# Nanobody variants against a winged helix DNA-binding domain-containing protein

Target, a winged helix DNA-binding domain-containing protein: MTPAEPAPAPAAPDAAGLTHPRRDLDELLTHAVRFSVVAALSGVLKAEFGAVRDSVEVTTPMLSKQVALLEKAGYVEVEKGRVGRRPCTWISLSPEGSAAYARHVAALRAIAGLDH

Starting nanobody, numbered sequentially along the chain: EVQLVESGGGVVQPGGSLRLSCAASGFTLSDHSMYWYRQAAGIERELIASIFTNGSTKYVDSVKGRFTISRDNSENTMYLQMNSLRAEDTGLYYCAKVDDSGGGIIRKNGPPLYWGQGTLVTVSS

Predicted starting complex, target first:
Amino acid sequence: MTPAEPAPAPAAPDAAGLTHPRRDLDELLTHAVRFSVVAALSGVLKAEFGAVRDSVEVTTPMLSKQVALLEKAGYVEVEKGRVGRRPCTWISLSPEGSAAYARHVAALRAIAGLDH
Amino acid sequence: EVQLVESGGGVVQPGGSLRLSCAASGFTLSDHSMYWYRQAAGIERELIASIFTNGSTKYVDSVKGRFTISRDNSENTMYLQMNSLRAEDTGLYYCAKVDDSGGGIIRKNGPPLYWGQGTLVTVSS
């Protein structure tokens, strides 16, 4: 028996067949603060703006900017409300945002080799 | 005191329609976010529809396009119009008001949400 030939090089996908899991990453959720906000809202019915800010440990202007981008994309809902007589802003994850979060996490797990 | 009473459930065939009602007392319904949940046997309650104080609405994908949440402020009543019903829509339907008087973070399944007694929807041939 002759020695086996080296295994052939893996076939590269063509440009039309790009399949790497990073292609399923959500562009908006690649941003660390936006991801942190959406993760903090996971499992939450709604949360006060200040509670989200404190949970993700960012400034008010930073959170306001990132929430506006998430709202524009339809990932979060923003509701004006009150706590007692104090006006407040409630933030919640939309069904679209919840689905985008789940897809983004699945992509991250696939990249990291954790989806076995 | 807050009270929510659901009604309008029943037995319907697949493809049929029902309109659920949620009569509220003890608060002005339009001043709060209001929610519809459903619970199939052996499954946790699932949020399916929301109506916010500004009148905007949101739905989970499984009911989007088939269910419509609305309210009538003169009757202090919220509605869920359910069209194109499917077998998987069978379950106990609850309206809910969150207790948000303390602020902070309101958990989806945390105690206590204000709930009605529920109204049963059965979709079977």

Every structure and every effect on binding described here is a computer prediction, not a measurement.

## The CDRs around target L45 and K46

Problem 1. Binder Y35 (CDR1) rests against target L45, binder K58 (CDR2) forms a salt bridge with target E77, and binder D100 (CDR3) pairs with target K46 and touches W90. How does Y35L+K58N+D100W affect the predicted favorability of binding?

Solution. It goes down, and the mutant cannot be placed reliably on the target. Removing both salt bridges and an aromatic ring could explain this, though the effects cannot be separated. The start remains the running best.

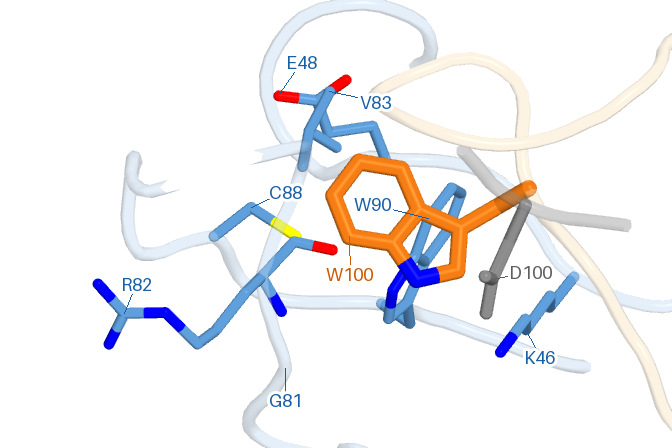
D100W overlaid on the earlier pose, with the old side chain gray, the new one orange, and target residues, including K46, V83 and W90, blue. Here and below, any dashes link polar atoms that lie close in one sampled model; a bond that most other predictions lack is treated as absent in the text.

Problem 2. Binder S101 in CDR3 only grazes target V83. Is S101W expected to make the binder stick better?

Solution. No, predicted binding is worse, with no dependable bound structure. A bulky indole may not fit this part of the loop, but so faint a contact explains little.

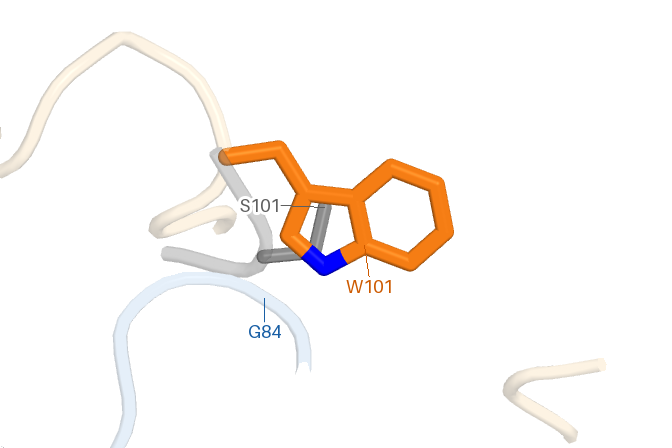
S101W beside target G84.

Problem 3. Binder S33 (CDR1) hydrogen-bonds to target E79. In CDR3, the G104 backbone bonds to target E48, while I105 nestles against target V44, A47 and A51. Is predicted binding lost with S33Y+G104K+I105M?

Solution. Yes, modelled binding declines and the docking becomes uncertain. Tyrosine might crowd a polar site, lysine might restrict the backbone, or flexible methionine might fill the nonpolar patch less well.

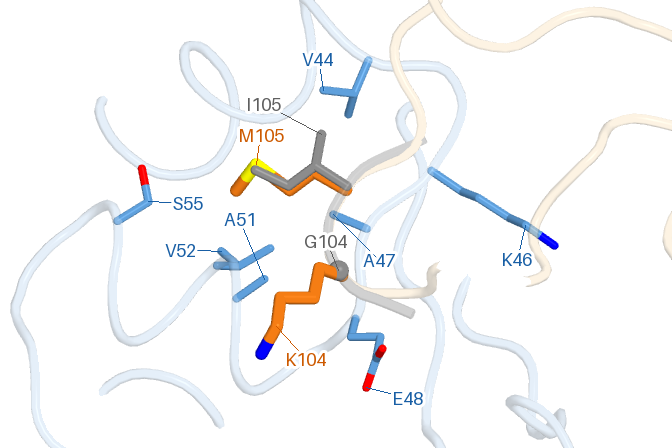
I105M and G104K with target V44, A47, E48 and A51.

Problem 4. Binder F52 (CDR2) lies against target E77. In CDR3, V98 touches target L45, and G103 skims target E48, V83 and W90. Does the modelled binder hold on any differently with F52H+V98M+G103I?

Solution. Yes, it is predicted to lose hold, and no trustworthy complex emerges. A more polar ring or added bulk in CDR3 could be responsible.

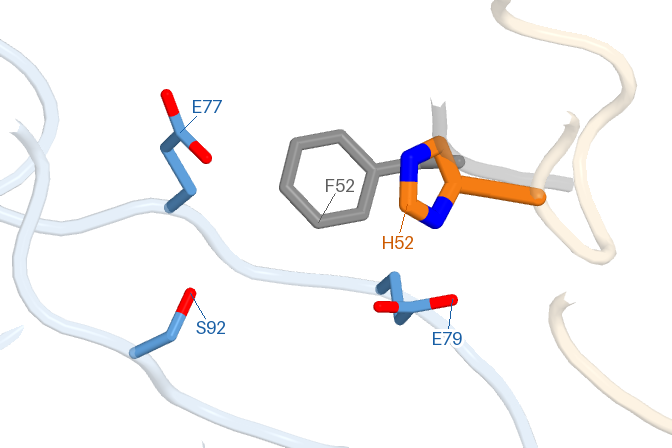
F52H near target E77, E79 and S92.

Problem 5. Binder V98 makes a nonpolar contact with target L45. Is predicted binding gained or reduced with V98D alone?

Solution. Reduced, and the model cannot settle on a placement. Aspartate probably pays a price for shedding water beside a leucine that offers its charge no partner.

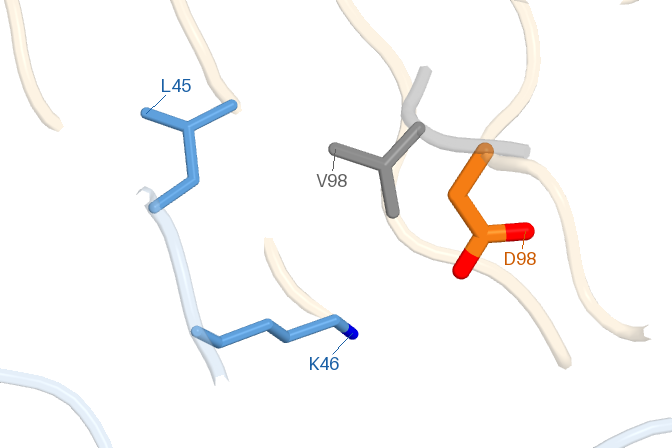
V98D next to target L45 and K46.

## The salt bridges

Problem 6. Binder K58 lies along target E77 and pairs with its charge. In which direction does K58Y shift predicted affinity?

Solution. Downward; affinity is expected to drop, and the bound arrangement is unclear. Tyrosine is neutral and stiffer than lysine, so it probably cannot replace that interaction.

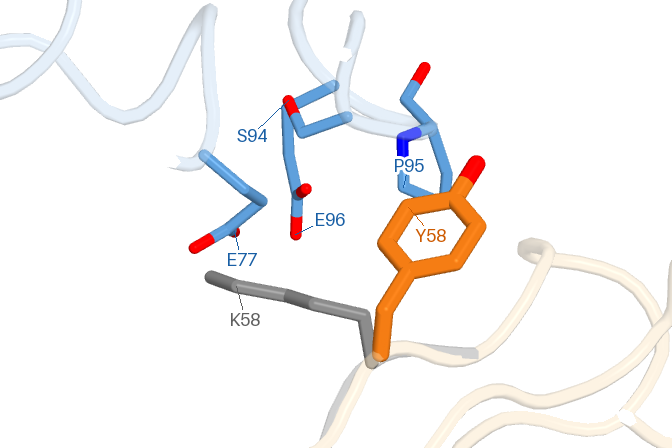
K58Y superimposed on the earlier pose, with target E77, P95 and E96.

Problem 7. Binder D100 touches target W90 and forms a salt bridge with target K46. How does D100W alone affect the computed favorability of binding?

Solution. It goes down, leaving no reliable model of the complex. Lost charge, added bulk or both may be at fault. None of the swaps so far is carried forward.

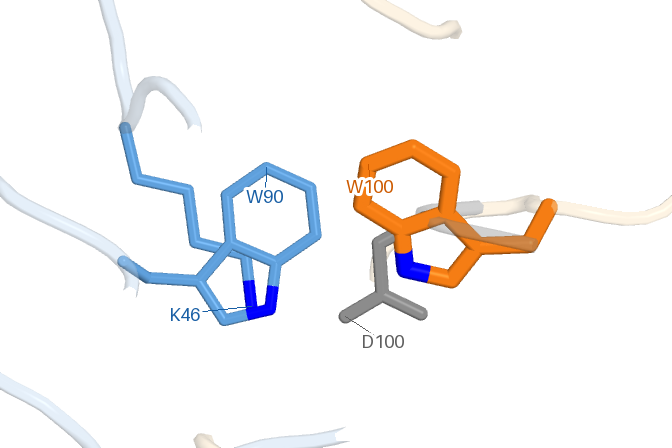
D100W laid onto the earlier pose, beside target K46 and W90.

## Along CDR3

Problem 8. Binder G102 in CDR3 brushes target V83. Is G102A predicted to make the binder stick better?

Solution. Yes, predicted binding improves greatly, and this mutant becomes the running best. A102 itself only skims target V83 and W90. Elsewhere, binder D100 trades its contacts with target K46, salt bridge included, for a backbone hydrogen bond with target G84. Binder L113 also replaces V98 against target L45. Alanine allows fewer backbone shapes than glycine, so it may steady the loop in a better-fitting form.

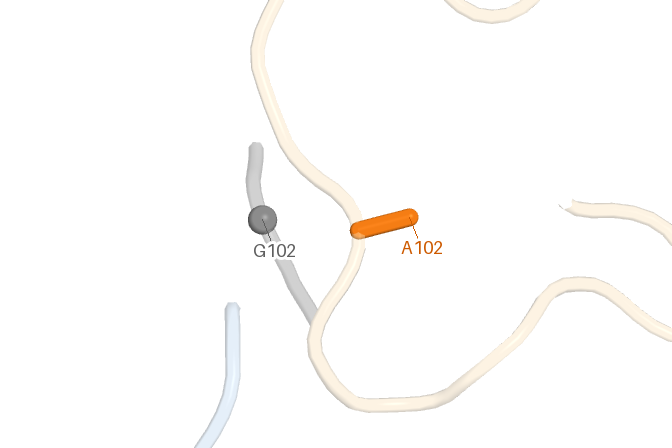
G102A, with no target residue near enough to be drawn.

Problem 9. Binder K108 (CDR3) lies against target G43, V44 and L45, with a backbone hydrogen bond to G43. Is predicted binding lost with K108P?

Solution. Yes, computed binding declines sharply. Proline still touches target V44 and L45, but the G43 bond disappears, plausibly because proline has no backbone NH. Binder D100 returns to target K46 and W90, while the salt bridges from binder K58 to target E77 and framework K64 to target E96 break. In this background, nothing seems to make up for those losses.

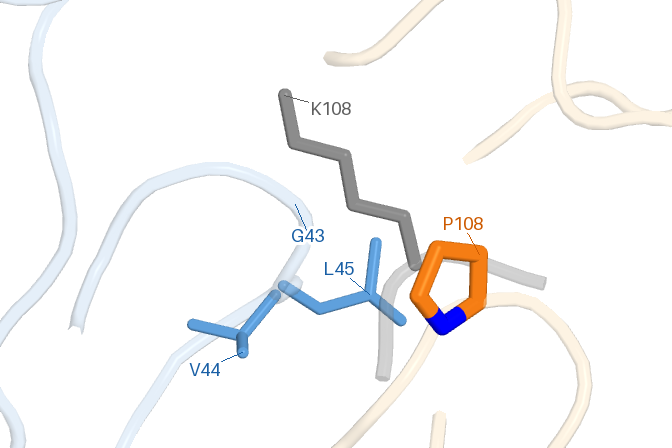
K108P against target G43, V44 and L45.

## The target strand carrying E77 and E79

Problem 10. The small binder residue S33 hydrogen-bonds to target E79. With S33Y alone, does the modelled binder hold on any differently?

Solution. Yes, it is predicted to lose much of its hold, and its position becomes uncertain. Tyrosine keeps a hydroxyl but carries it on a large ring, probably overshooting the spot that serine reaches.

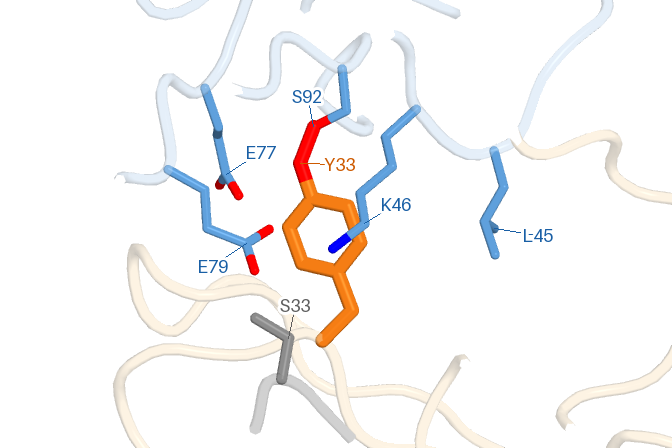
S33Y among target L45, K46, E77, E79 and S92.

Problem 11. In the running best, binder K58 pairs with target E77 and touches target P95. Is predicted binding gained or reduced with K58W?

Solution. Greatly reduced, without a credible docked structure. As with tyrosine, a rigid aromatic seems a poor substitute for a flexible chain ending in an amine.

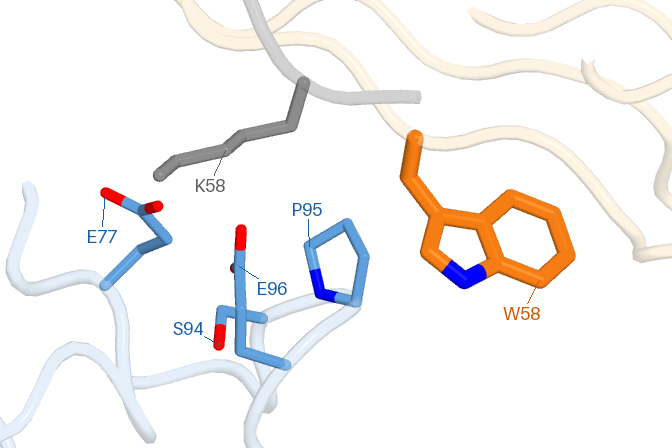
K58W near target E77, S94, P95 and E96.

Problem 12. Binder K58 meets target E77 and P95, binder D100 shares a backbone bond with target G84, and binder G103 grazes target E48, V83 and W90. Which way does K58R+D100Y+G103A shift predicted affinity?

Solution. Downward; expected affinity drops steeply, and the complex is poorly defined. Keeping a positive charge at 58 is not enough here. Arginine's shape or either enlargement in CDR3 could be the cause.

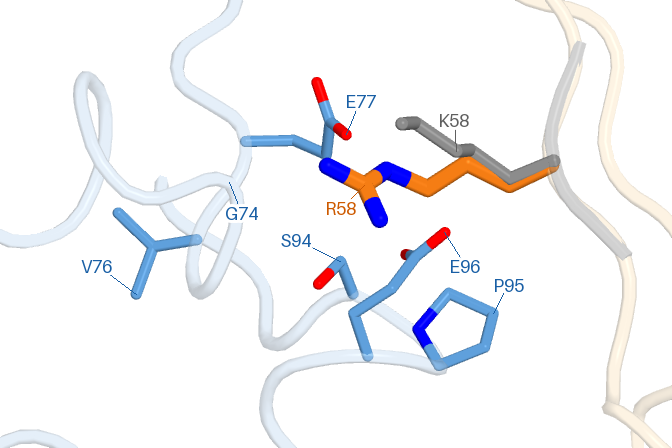
K58R overlaid on the earlier pose, with target V76, E77, P95 and E96.

Problem 13. Binder N54 (CDR2) and D99 (CDR3) have no consistent target contact, while binder K108 lies along target G43 to L45 and bonds to the G43 backbone. How does N54S+D99S+K108P affect the predicted favorability of binding?

Solution. It goes up by a wide margin, and all three swaps join G102A in the running best. S54 hydrogen-bonds to target E77, P108 rests against target G43 and L45, and S99 makes no lasting contact.

Binder S56 now also bonds to target E77, binder T53 meets target E79, and framework L47 reaches target L45. Binder K58 and K64 lose their salt bridges, with K58 now engaging target L93, P95 and S98. Because K108P alone fares badly, the gain probably depends on one or both serines. The new bonds to E77 are a plausible source, but neither serine swap is tested alone.

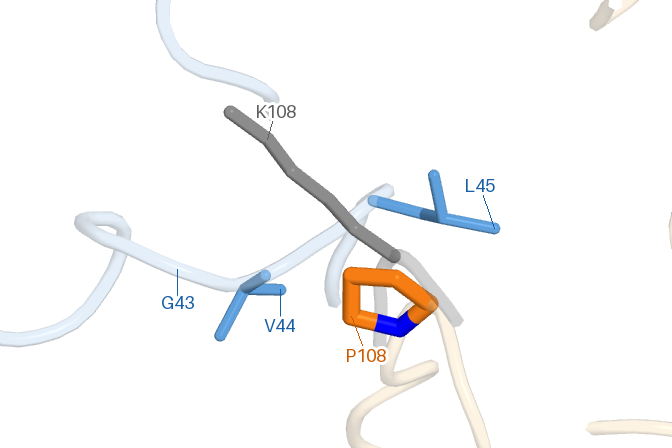
K108P alongside target G43, V44 and L45.

## The P95 patch and the L45 loop

Problem 14. Binder L29 (CDR1) has no regular target contact. Binder K58 hydrogen-bonds to target S98 and the L93 backbone and leans on P95, while binder P108 touches target G43 and L45. Is L29I+K58L+P108L expected to make the binder stick better?

Solution. No, predicted binding is much worse. I29 stays out of contact, L108 touches target G43, V44 and L45, and L58 keeps only target P95. Leucine's side chain cannot make lysine's hydrogen bonds, a likely cost, though losing proline's rigidity may also matter.

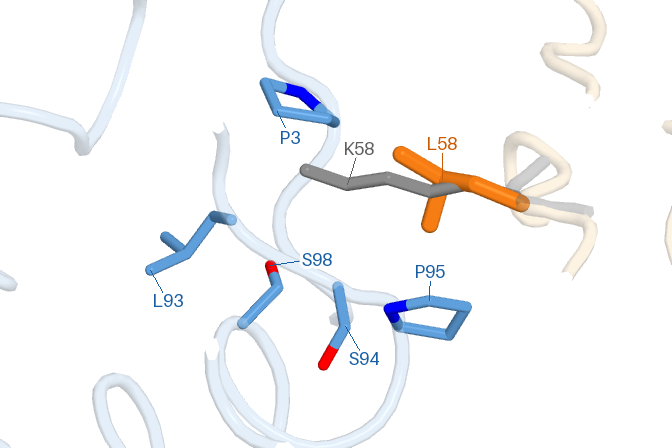
K58L with target L93, S94, P95 and S98.

Problem 15. Binder S56 (CDR2) hydrogen-bonds to target E77, binder K58 engages target L93, P95 and S98, and binder P108 meets target G43 and L45. Is predicted binding lost with S56R+K58L+P108K?

Solution. Yes, modelled binding declines heavily. R56 forms a salt bridge with target E77 and K108 touches target G43, V44 and L45, but L58 again retains only target P95. The new charge pair apparently cannot offset the losses. Like the previous mutant, this one replaces both K58 and P108, so the blame cannot be divided.

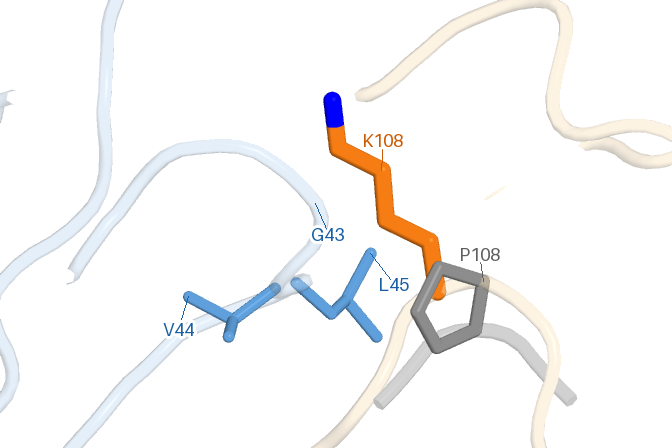
P108K beside target G43, V44 and L45.

Problem 16. Binder K58 bonds to target L93 and S98. In CDR3, I105 covers target V44, A47 and A51, and R107 lightly brushes target G43 to L45. Does the modelled binder hold on any differently with K58L+I105P+R107K?

Solution. Yes, its predicted hold is far weaker, and no placement is convincing. Besides the change at 58, proline may distort the backbone between binder G104 and I106, both of which hydrogen-bond to the target's main chain.

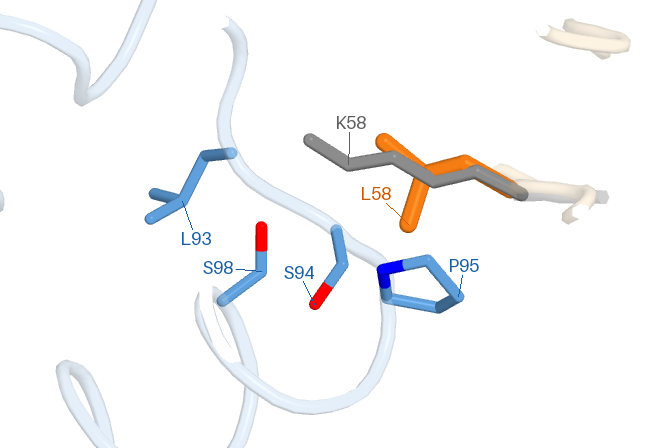
K58L superimposed on the earlier pose, near target L93, P95 and S98.

Problem 17. Binder F52 lies against target E77 and S92, binder S54 bonds to target E77, and binder G104 bonds through its backbone to target E48. In which direction does F52V+S54R+G104S shift predicted affinity?

Solution. Downward; computed affinity falls a long way, with the bound geometry unresolved. Valine may be too short, arginine too long, or serine too restrictive for the loop.

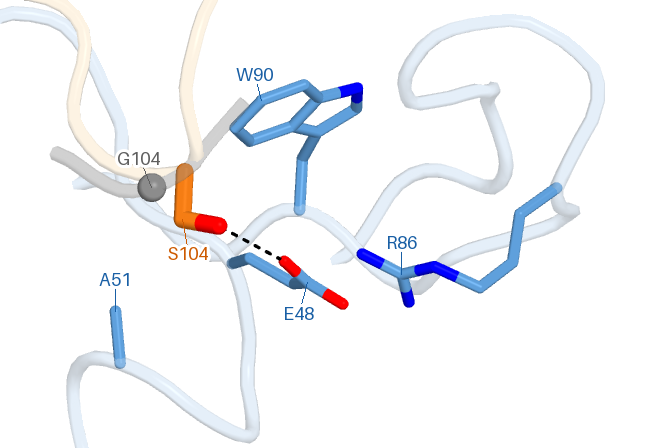
G104S among target E48, A51, R86 and W90.

Problem 18. Binder Y35 in CDR1 sits against target L45. How does Y35V affect the predicted favorability of binding?

Solution. It goes down sharply, and the mutant has no well-defined position on the target. Valine is nonpolar but probably lacks the reach and broad face that tyrosine offers the leucine.

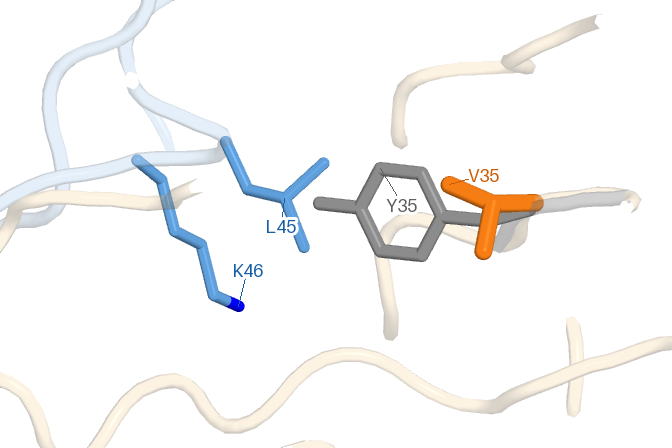
Y35V laid onto the earlier pose, with target L45 and K46.

## What this target wants from a binder

The best design overall is G102A+N54S+D99S+K108P, predicted to bind far better than the start and with a confidently modelled interface.

Its sequence: EVQLVESGGGVVQPGGSLRLSCAASGFTLSDHSMYWYRQAAGIERELIASIFTSGSTKYVDSVKGRFTISRDNSENTMYLQMNSLRAEDTGLYYCAKVSDSAGGIIRPNGPPLYWGQGTLVTVSS

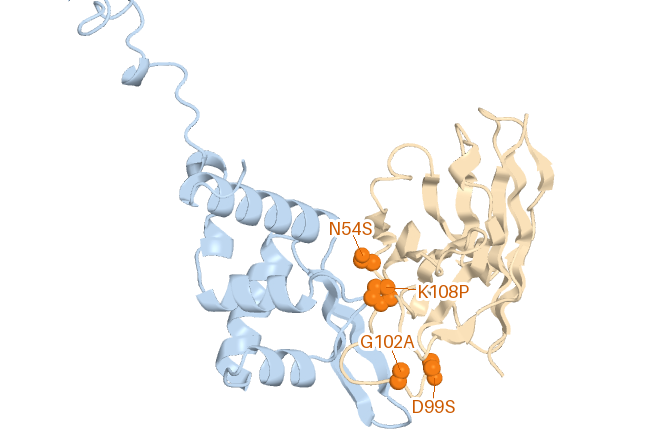
The whole final complex, with the target pale blue, the binder pale orange, and side chains that differ from the start as orange spheres.

The predictions favor a binder that surrounds target L45 with nonpolar surface, here from Y35, L47, I106, P108 and L113, with a large ring preferred at 35. Binder I105 supplies a branched nonpolar side chain for target V44, A47 and A51. CDR3 also grips through its backbone: D100 bonds to target G84, G104 to target E48, and I106 to target L45 and K46. Small residues appear to suit binder positions 101 to 104, with alanine strongly favored over glycine at 102.

At target E77 and E79, the predictions favor small hydroxyl-bearing residues (binder S33, T53, S54 and S56) alongside the F52 ring. Lysine is preferred at binder position 58, where its flexible chain and amine can reach either target E77 or target L93 and S98. Every mutant replacing it fares worse. Salt bridges are not a goal in themselves, since the best design keeps none of the starting ones.

The predictions argue against aromatic bulk at binder positions 33, 58, 100 and 101, a negative charge at 98, and shrinking Y35. Proline at 108 depends on context: it is strongly disfavored as a lone swap, yet belongs to the best design alongside N54S and D99S.